Side-chain swaps in an antibody Fv designed against aldoketomutase

The starting design is an antibody Fv that sits on an acidic patch of loops and strands in aldoketomutase from a Poribacteria bacterium. All structures and binding effects here are computed estimates that experiments would need to confirm.

Target sequence: MAVFLHTRVRVSDLDNSINWYCDHLGFKVKSRSDKSPAGNQIVHLELPGNAHTLELTYSPDYDLQVQEDLMHFAIGVPDLVEFCDVLEKAGLEIWPDEWRKQFTTGGMKMAFITDPDGYEVELLERKDAAGDQLDVLKES

Starting design: VH: DVQLQESGPGLVKPSQSLSLTCTVTGYSITNGAELNWIRQFPGNKLEWMGYIEAEGLLRYNPSLKSRISITRDTSKNQFFLQLNSVTTEDTATYYCAIFEGVLQYWGQGTLVTVSA VL: DIVLTQSPTIMSVSPGEKVTLTCSASSSINTNNMYWYQQKPGSSPKVWIYSASNLASGVPARFSGSGSGTSYSLTISSMEAEDAASYFCLQHFKRRYTFGGGTKLELK

Co-folded model of the target and the binder:
Amino acid sequence: MAVFLHTRVRVSDLDNSINWYCDHLGFKVKSRSDKSPAGNQIVHLELPGNAHTLELTYSPDYDLQVQEDLMHFAIGVPDLVEFCDVLEKAGLEIWPDEWRKQFTTGGMKMAFITDPDGYEVELLERKDAAGDQLDVLKES
Amino acid sequence: DVQLQESGPGLVKPSQSLSLTCTVTGYSITNGAELNWIRQFPGNKLEWMGYIEAEGLLRYNPSLKSRISITRDTSKNQFFLQLNSVTTEDTATYYCAIFEGVLQYWGQGTLVTVSA
Amino acid sequence: DIVLTQSPTIMSVSPGEKVTLTCSASSSINTNNMYWYQQKPGSSPKVWIYSASNLASGVPARFSGSGSGTSYSLTISSMEAEDAASYFCLQHFKRRYTFGGGTKLELK
Repeated sequence: MAVFLHTRVRVSDLDNSINWYCDHLGFKVKSRSDKSPAGNQIVHLELPGNAHTLELTYSPDYDLQVQEDLMHFAIGVPDLVEFCDVLEKAGLEIWPDEWRKQFTTGGMKMAFITDPDGYEVELLERKDAAGDQLDVLKES
Repeated sequence: DVQLQESGPGLVKPSQSLSLTCTVTGYSITNGAELNWIRQFPGNKLEWMGYIEAEGLLRYNPSLKSRISITRDTSKNQFFLQLNSVTTEDTATYYCAIFEGVLQYWGQGTLVTVSA
Repeated sequence: DIVLTQSPTIMSVSPGEKVTLTCSASSSINTNNMYWYQQKPGSSPKVWIYSASNLASGVPARFSGSGSGTSYSLTISSMEAEDAASYFCLQHFKRRYTFGGGTKLELK
């Protein structure tokens, strides 16, 4: 049986990305390393209640170009409207526009935010979001 | 053979709302594409105003967010622009356009003049 | 918001001359998200170059696009009369689009 341990993304400014994920999505720094022979800097971010980590990698000679609509992460939150309200008050752009009206009138209940490099984070409502113990994992 | 045609009043008074229709033939607006409104001011500058995509999700230019509404009617294969509280600075040629990746279809444009 | 700046606003060029049009971005953009449009009077804009360097279907081989980061160029190796038009750059980021102010290319 396999275990999905982490997802790595390259970033253009390591501390800026750490602050973005920690401040807005509740990640915590799990570990940090800058001992790579190529000068790479690596940070593992953990989301409490989840074994899977987000690995941020900075490489000094890498020309980072993040393609829109290539990939995204998805994070489940117990109250999507409340979560998006907090993010909007913090100055983040929420897609889709008019998301509150859409969520309350029977439209799709999902949202996207974009990190500093252009990686998209999808936000989905999961009433019992408790990390790896979500009932959705048991049903699949 | 995809065609887009803008329609609506060519003259609007200040403080009123501007309303336009894009009628699409040869392409289903329920396909996975962005249904855009773009305007071109006197002096040739272009401004992307916003889109509605095939699932009904919206994206607006932040500068217009408080006054713009984009909607669609999939049964008529049409999508719509409403711009509220217009001023003479909203005088422009308005285009509808469908963006499907690098493939784009544009209407011919319609001039809307905002004048007392 | 990313601002695209095109200079000059108007350029007059003799037939056969090399033309270079520039588009400068206020911050680095993804080359895959950079487009150039050609627009002739009375017509809607047409995609001319996509992903910074790929010619759209039907665009003559004398056109090329280049650039990365904050600096992009459209080049015509030898000006033809039919190339007289307005040219706009466009980029997209965070699911929204921004146009440059345009350069009107005239035949001298």

Residues are numbered sequentially along each chain. Heavy-chain CDR-H2 lies against the target from Trp95 to Glu98. Light-chain CDR-L3 reaches target Glu68, Glu93 and Glu120, while CDR-L1 meets target Gln65 and Val66. Each trial builds on the baseline, meaning the best design so far.

Does a variant with serine in place of heavy-chain Glu55 and tryptophan in place of light-chain Arg95 outperform the baseline?

Prediction: No, it falls far short. Light-chain Arg95 forms a salt bridge with target Glu120, rests against target Trp95 and hydrogen-bonds through its backbone to target Glu68. Heavy-chain Glu55 only grazes target Met108. The variant cannot be placed reliably on the target. Losing the arginine is the likelier cause, though this trial cannot separate the swaps.

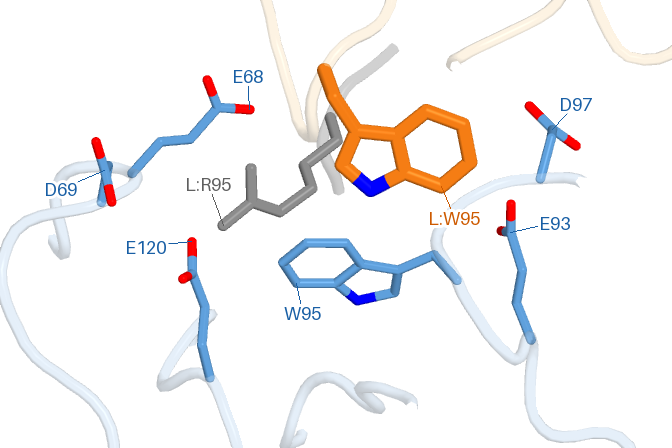
Tryptophan (orange) in place of light-chain Arg95 (gray), with target residues including Glu68, Trp95 and Glu120 in blue. Throughout, dashed lines are the polar contacts of just the one model drawn; some don't hold up in repeat predictions, and the text doesn't count them.

If you try tryptophan in place of heavy-chain Glu55 and arginine in place of heavy-chain Leu58, what do you anticipate?

Prediction: Essentially no change, so the baseline stays. The tryptophan merely brushes target Gln102. The arginine keeps leucine's backbone hydrogen bond with target Asp97, but loses the bond to target Trp95 and the packing against target Asp97 and Glu98. Gains and losses elsewhere may help even the balance.

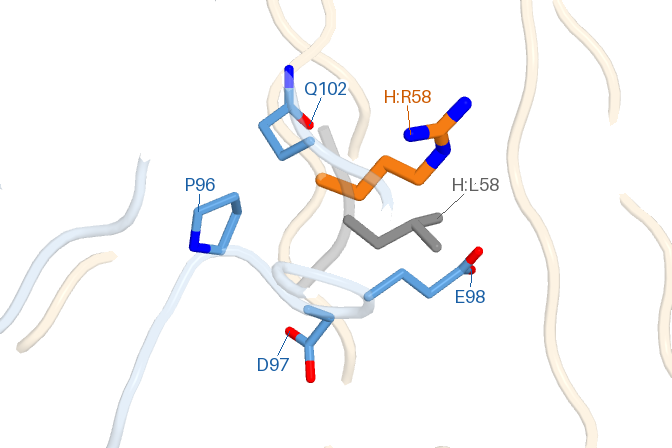
Arginine in place of heavy-chain Leu58, with target Pro96, Asp97, Glu98 and Gln102.

What's the verdict on tyrosine in place of heavy-chain Arg59?

Prediction: Unfavourable, with much weaker binding. The arginine makes salt bridges to target Glu93 and Asp97 while lying against target Trp95. With tyrosine, no dependable bound arrangement emerges. The lost charge, a poorly fitting rigid ring, or both could be responsible.

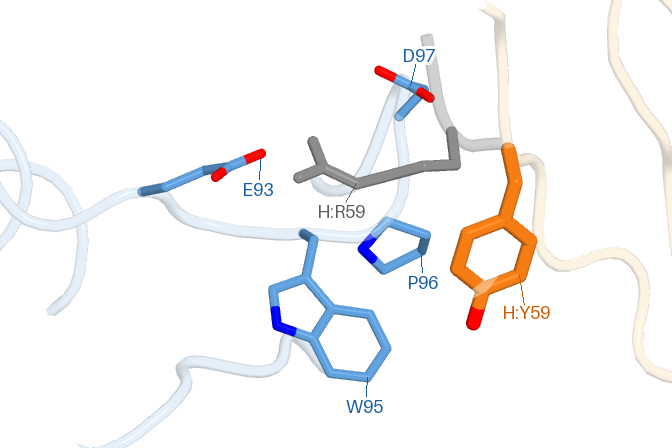
Tyrosine in place of heavy-chain Arg59, with target Glu93, Trp95, Pro96 and Asp97.

Does methionine in place of light-chain Arg95 beat the baseline?

Prediction: No, it underperforms badly, and the Fv's position becomes uncertain. Methionine is long and flexible like arginine but cannot form a salt bridge with target Glu120, which suggests that a similar shape is not enough here.

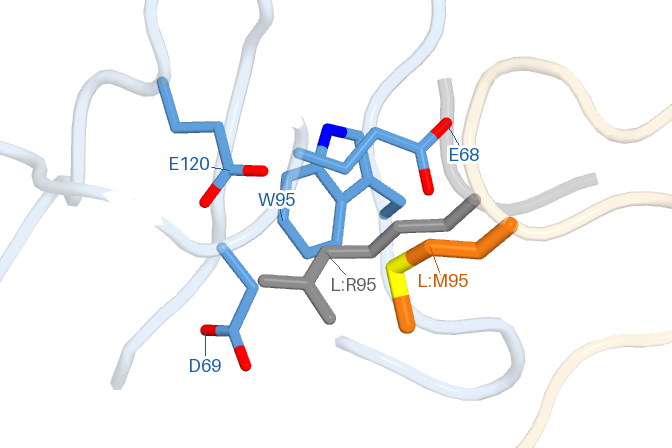
Methionine in place of light-chain Arg95, with target Glu68, Asp69, Trp95 and Glu120.

What would you expect from serine in place of light-chain Lys94?

Prediction: A decline. The backbone hydrogen bond to target Glu68 survives, and serine hydrogen-bonds to target Thr114, which lysine packs against. That bond apparently does not repay the loss of a long, positive side chain near an acidic surface.

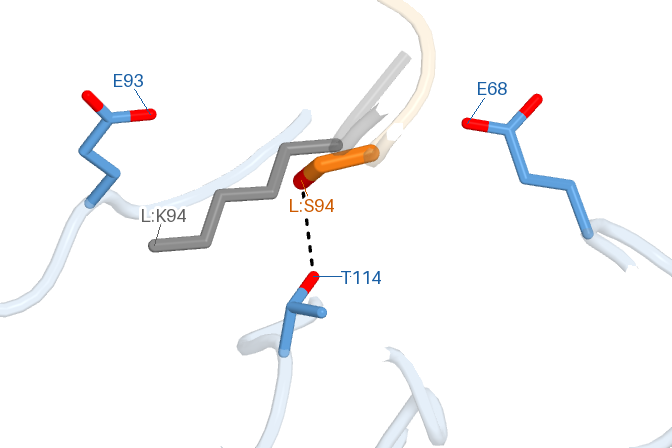
Serine in place of light-chain Lys94, with target Glu68, Glu93 and Thr114.

What's the verdict on serine in place of light-chain Arg96?

Prediction: Unfavourable, with weaker binding. The salt bridge to target Glu93 disappears, and the short, neutral serine scarcely reaches target Glu68. Heavy-chain Leu57 also slips off target Met110, but the missing charge pair is the simplest explanation.

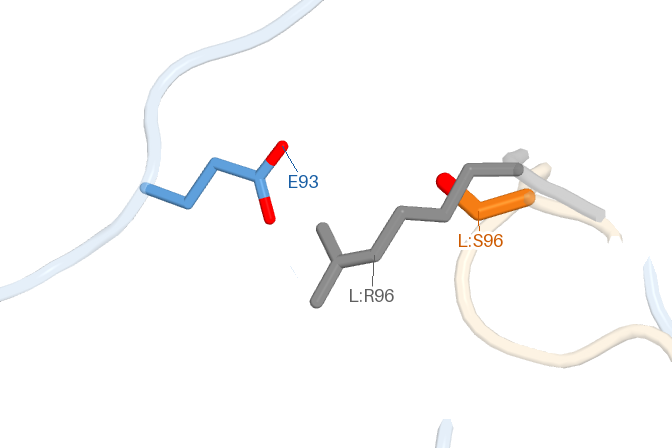
Serine in place of light-chain Arg96, with target Glu93.

Does isoleucine in place of light-chain Arg95 outperform the baseline?

Prediction: No, it does far worse, with no convincing fit to the target. A branched hydrocarbon probably lacks both the reach and the charge that let arginine span target Trp95 and Glu120.

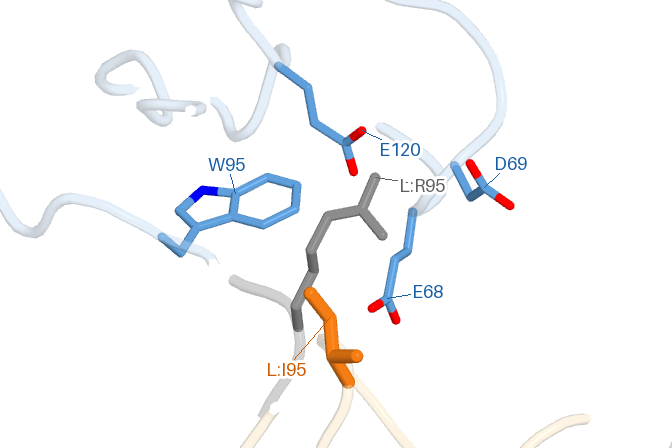
Isoleucine in place of light-chain Arg95, with target Glu68, Asp69, Trp95 and Glu120.

If you try phenylalanine in place of heavy-chain Tyr51 and asparagine in place of heavy-chain Tyr60, what follows?

Prediction: A steep decline. Heavy-chain Tyr51 only skims target Trp95, whereas heavy-chain Tyr60 packs against target Asp97 and Glu98 and hydrogen-bonds to each. The variant gives no trustworthy complex to inspect. Losing the ring at position 60 plausibly matters more, although neither swap is tested alone.

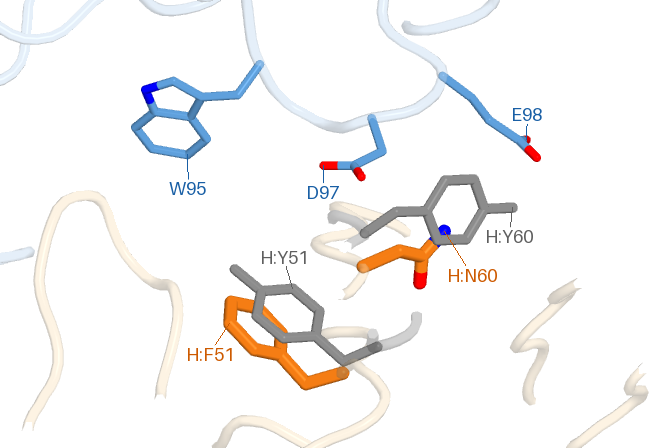
Asparagine in place of heavy-chain Tyr60 and phenylalanine in place of heavy-chain Tyr51, with target Trp95, Asp97 and Glu98.

What's the verdict on serine in place of heavy-chain Arg59 together with lysine in place of light-chain Arg96?

Prediction: Neutral. Binding is about the same, and the starting design remains the baseline. Serine gives up arginine's salt bridges and hardly meets target Trp95 and Asp97. The lysine pairs with target Asp97 instead of Glu93, perhaps covering for the missing heavy-chain charge. Serine may also fit more easily than tyrosine. Heavy-chain Arg59 thus appears replaceable in at least this setting.

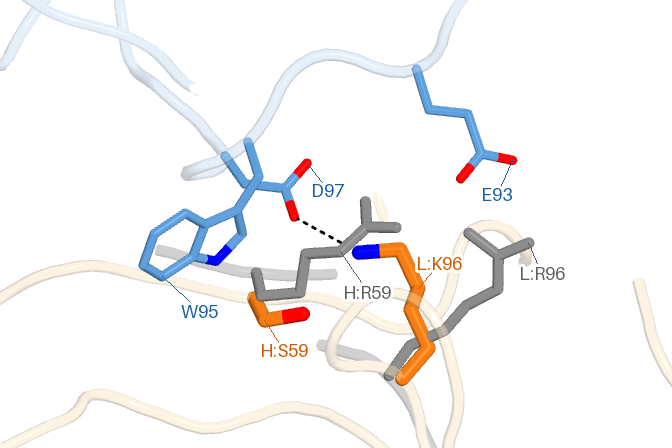
Serine in place of heavy-chain Arg59 and lysine in place of light-chain Arg96, with target Glu93, Trp95 and Asp97.

Does arginine in place of heavy-chain Glu34 outperform the baseline?

Prediction: Yes, it outperforms, and the swap is carried forward. This CDR-H1 glutamate has no lasting contact with the target, while arginine forms a salt bridge with target Glu68. Reversing the charge probably both adds attraction and eases repulsion from the acidic surface.

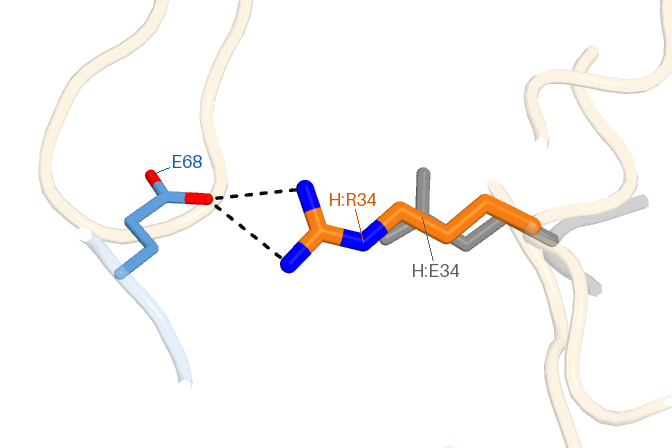
Arginine in place of heavy-chain Glu34, with target Glu68.

What do you anticipate from tyrosine in place of light-chain Asn30?

Prediction: An improvement, which joins the baseline. The asparagine touches target Gln65 and hydrogen-bonds to target Gln67 and the backbone of Val66. Tyrosine spreads across target Leu64, Gln65 and Val66 and hydrogen-bonds to the backbone of target Asp117. Light-chain Asn32 and Arg95 also gain contacts. The broader fit seems to outweigh heavy-chain packing lost at target Trp95, Met108 and Met110.

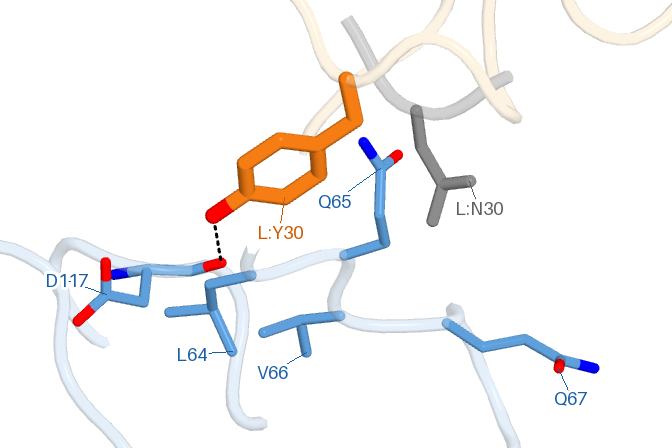
Tyrosine in place of light-chain Asn30, with target Leu64, Gln65, Val66, Gln67 and Asp117.

What's the verdict on aspartate in place of both heavy-chain Glu53 and heavy-chain Leu57?

Prediction: Favourable. Binding improves, and both CDR-H2 swaps are kept. Position 53 makes no persistent target contact before or after, and position 57 rests on target Pro96 either way. These contacts do not explain the gain, and neither swap can be credited alone.

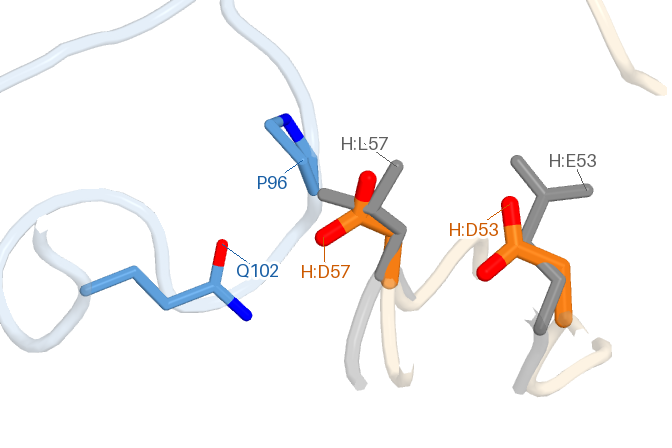
Aspartate in place of heavy-chain Leu57 and Glu53, with target Pro96 and Gln102.

Does aspartate in place of light-chain Tyr30 beat the baseline?

Prediction: No, it underperforms by a wide margin. Aspartate touches target Gln65 and hydrogen-bonds to the backbone of target Val66, but loses tyrosine's reach to target Leu64 and Asp117. Light-chain Phe93 also comes away from target Asp117 and Gly118. A smaller footprint and a negative charge near target acids probably both contribute.

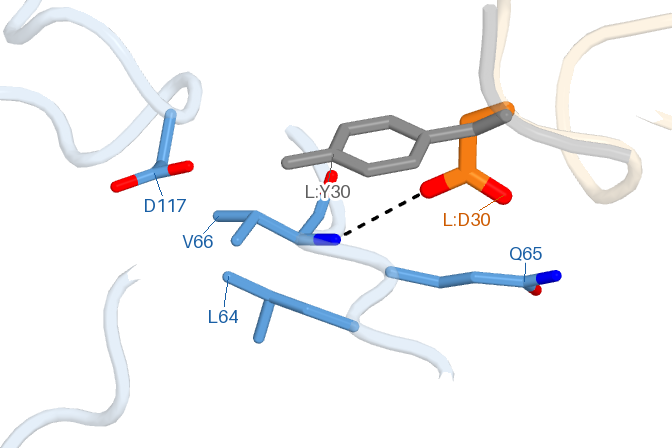
Aspartate in place of light-chain Tyr30, with target Leu64, Gln65, Val66 and Asp117.

If you try tryptophan in place of light-chain Arg95 by itself on this baseline, what do you expect?

Prediction: A large decline. Here the arginine forms salt bridges with target Asp69 as well as Glu120, and nestles against target Glu68, Asp69 and Trp95. With tryptophan, the Fv finds no settled placement. Aromatic bulk appears to be no substitute for positive charge among these acids.

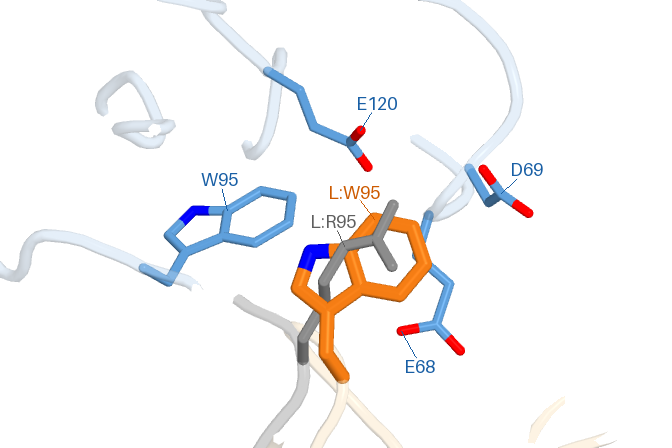
Tryptophan in place of light-chain Arg95, with target Glu68, Asp69, Trp95 and Glu120.

The best design overall carries heavy-chain Arg34, Asp53 and Asp57 and light-chain Tyr30. It is predicted to bind far better than the starting design, with a confidently modelled interface.

Final design: VH: DVQLQESGPGLVKPSQSLSLTCTVTGYSITNGARLNWIRQFPGNKLEWMGYIDAEGDLRYNPSLKSRISITRDTSKNQFFLQLNSVTTEDTATYYCAIFEGVLQYWGQGTLVTVSA VL: DIVLTQSPTIMSVSPGEKVTLTCSASSSIYTNNMYWYQQKPGSSPKVWIYSASNLASGVPARFSGSGSGTSYSLTISSMEAEDAASYFCLQHFKRRYTFGGGTKLELK

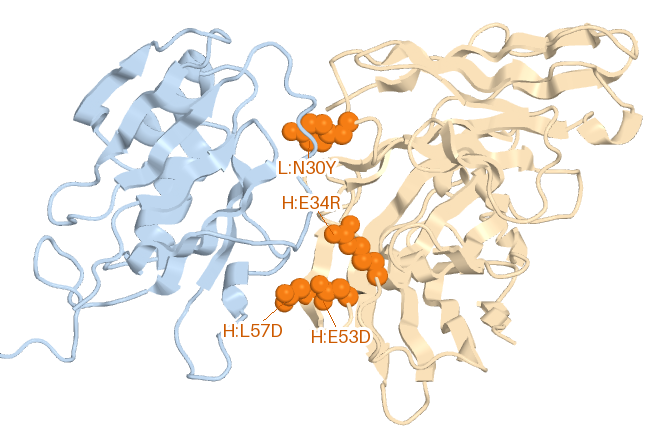
The whole final complex, with the target pale blue, the binder pale orange and side chains that differ from the start as orange spheres.

Against this target, the predictions favour positive side chains that reach particular acids. Light-chain Arg95, paired with target Asp69 and Glu120, is the clearest case. Heavy-chain Arg34 serves target Glu68, while heavy-chain Arg59 and light-chain Arg96 cover target Glu93 and Asp97, with some room to rearrange that pair. The predictions also favour lysine at light-chain 94, tyrosine at light-chain 30 to link target Leu64 and Asp117, and probably tyrosine at heavy-chain 60 against target Asp97 and Glu98.

They disfavour hydrophobic replacements for light-chain Arg95, serine at light-chain 94 or 96, tyrosine at heavy-chain 59 and aspartate at light-chain 30. Yet aspartates at heavy-chain 53 and 57 together improve predicted binding, so where a charge sits seems to matter more than the binder's net charge.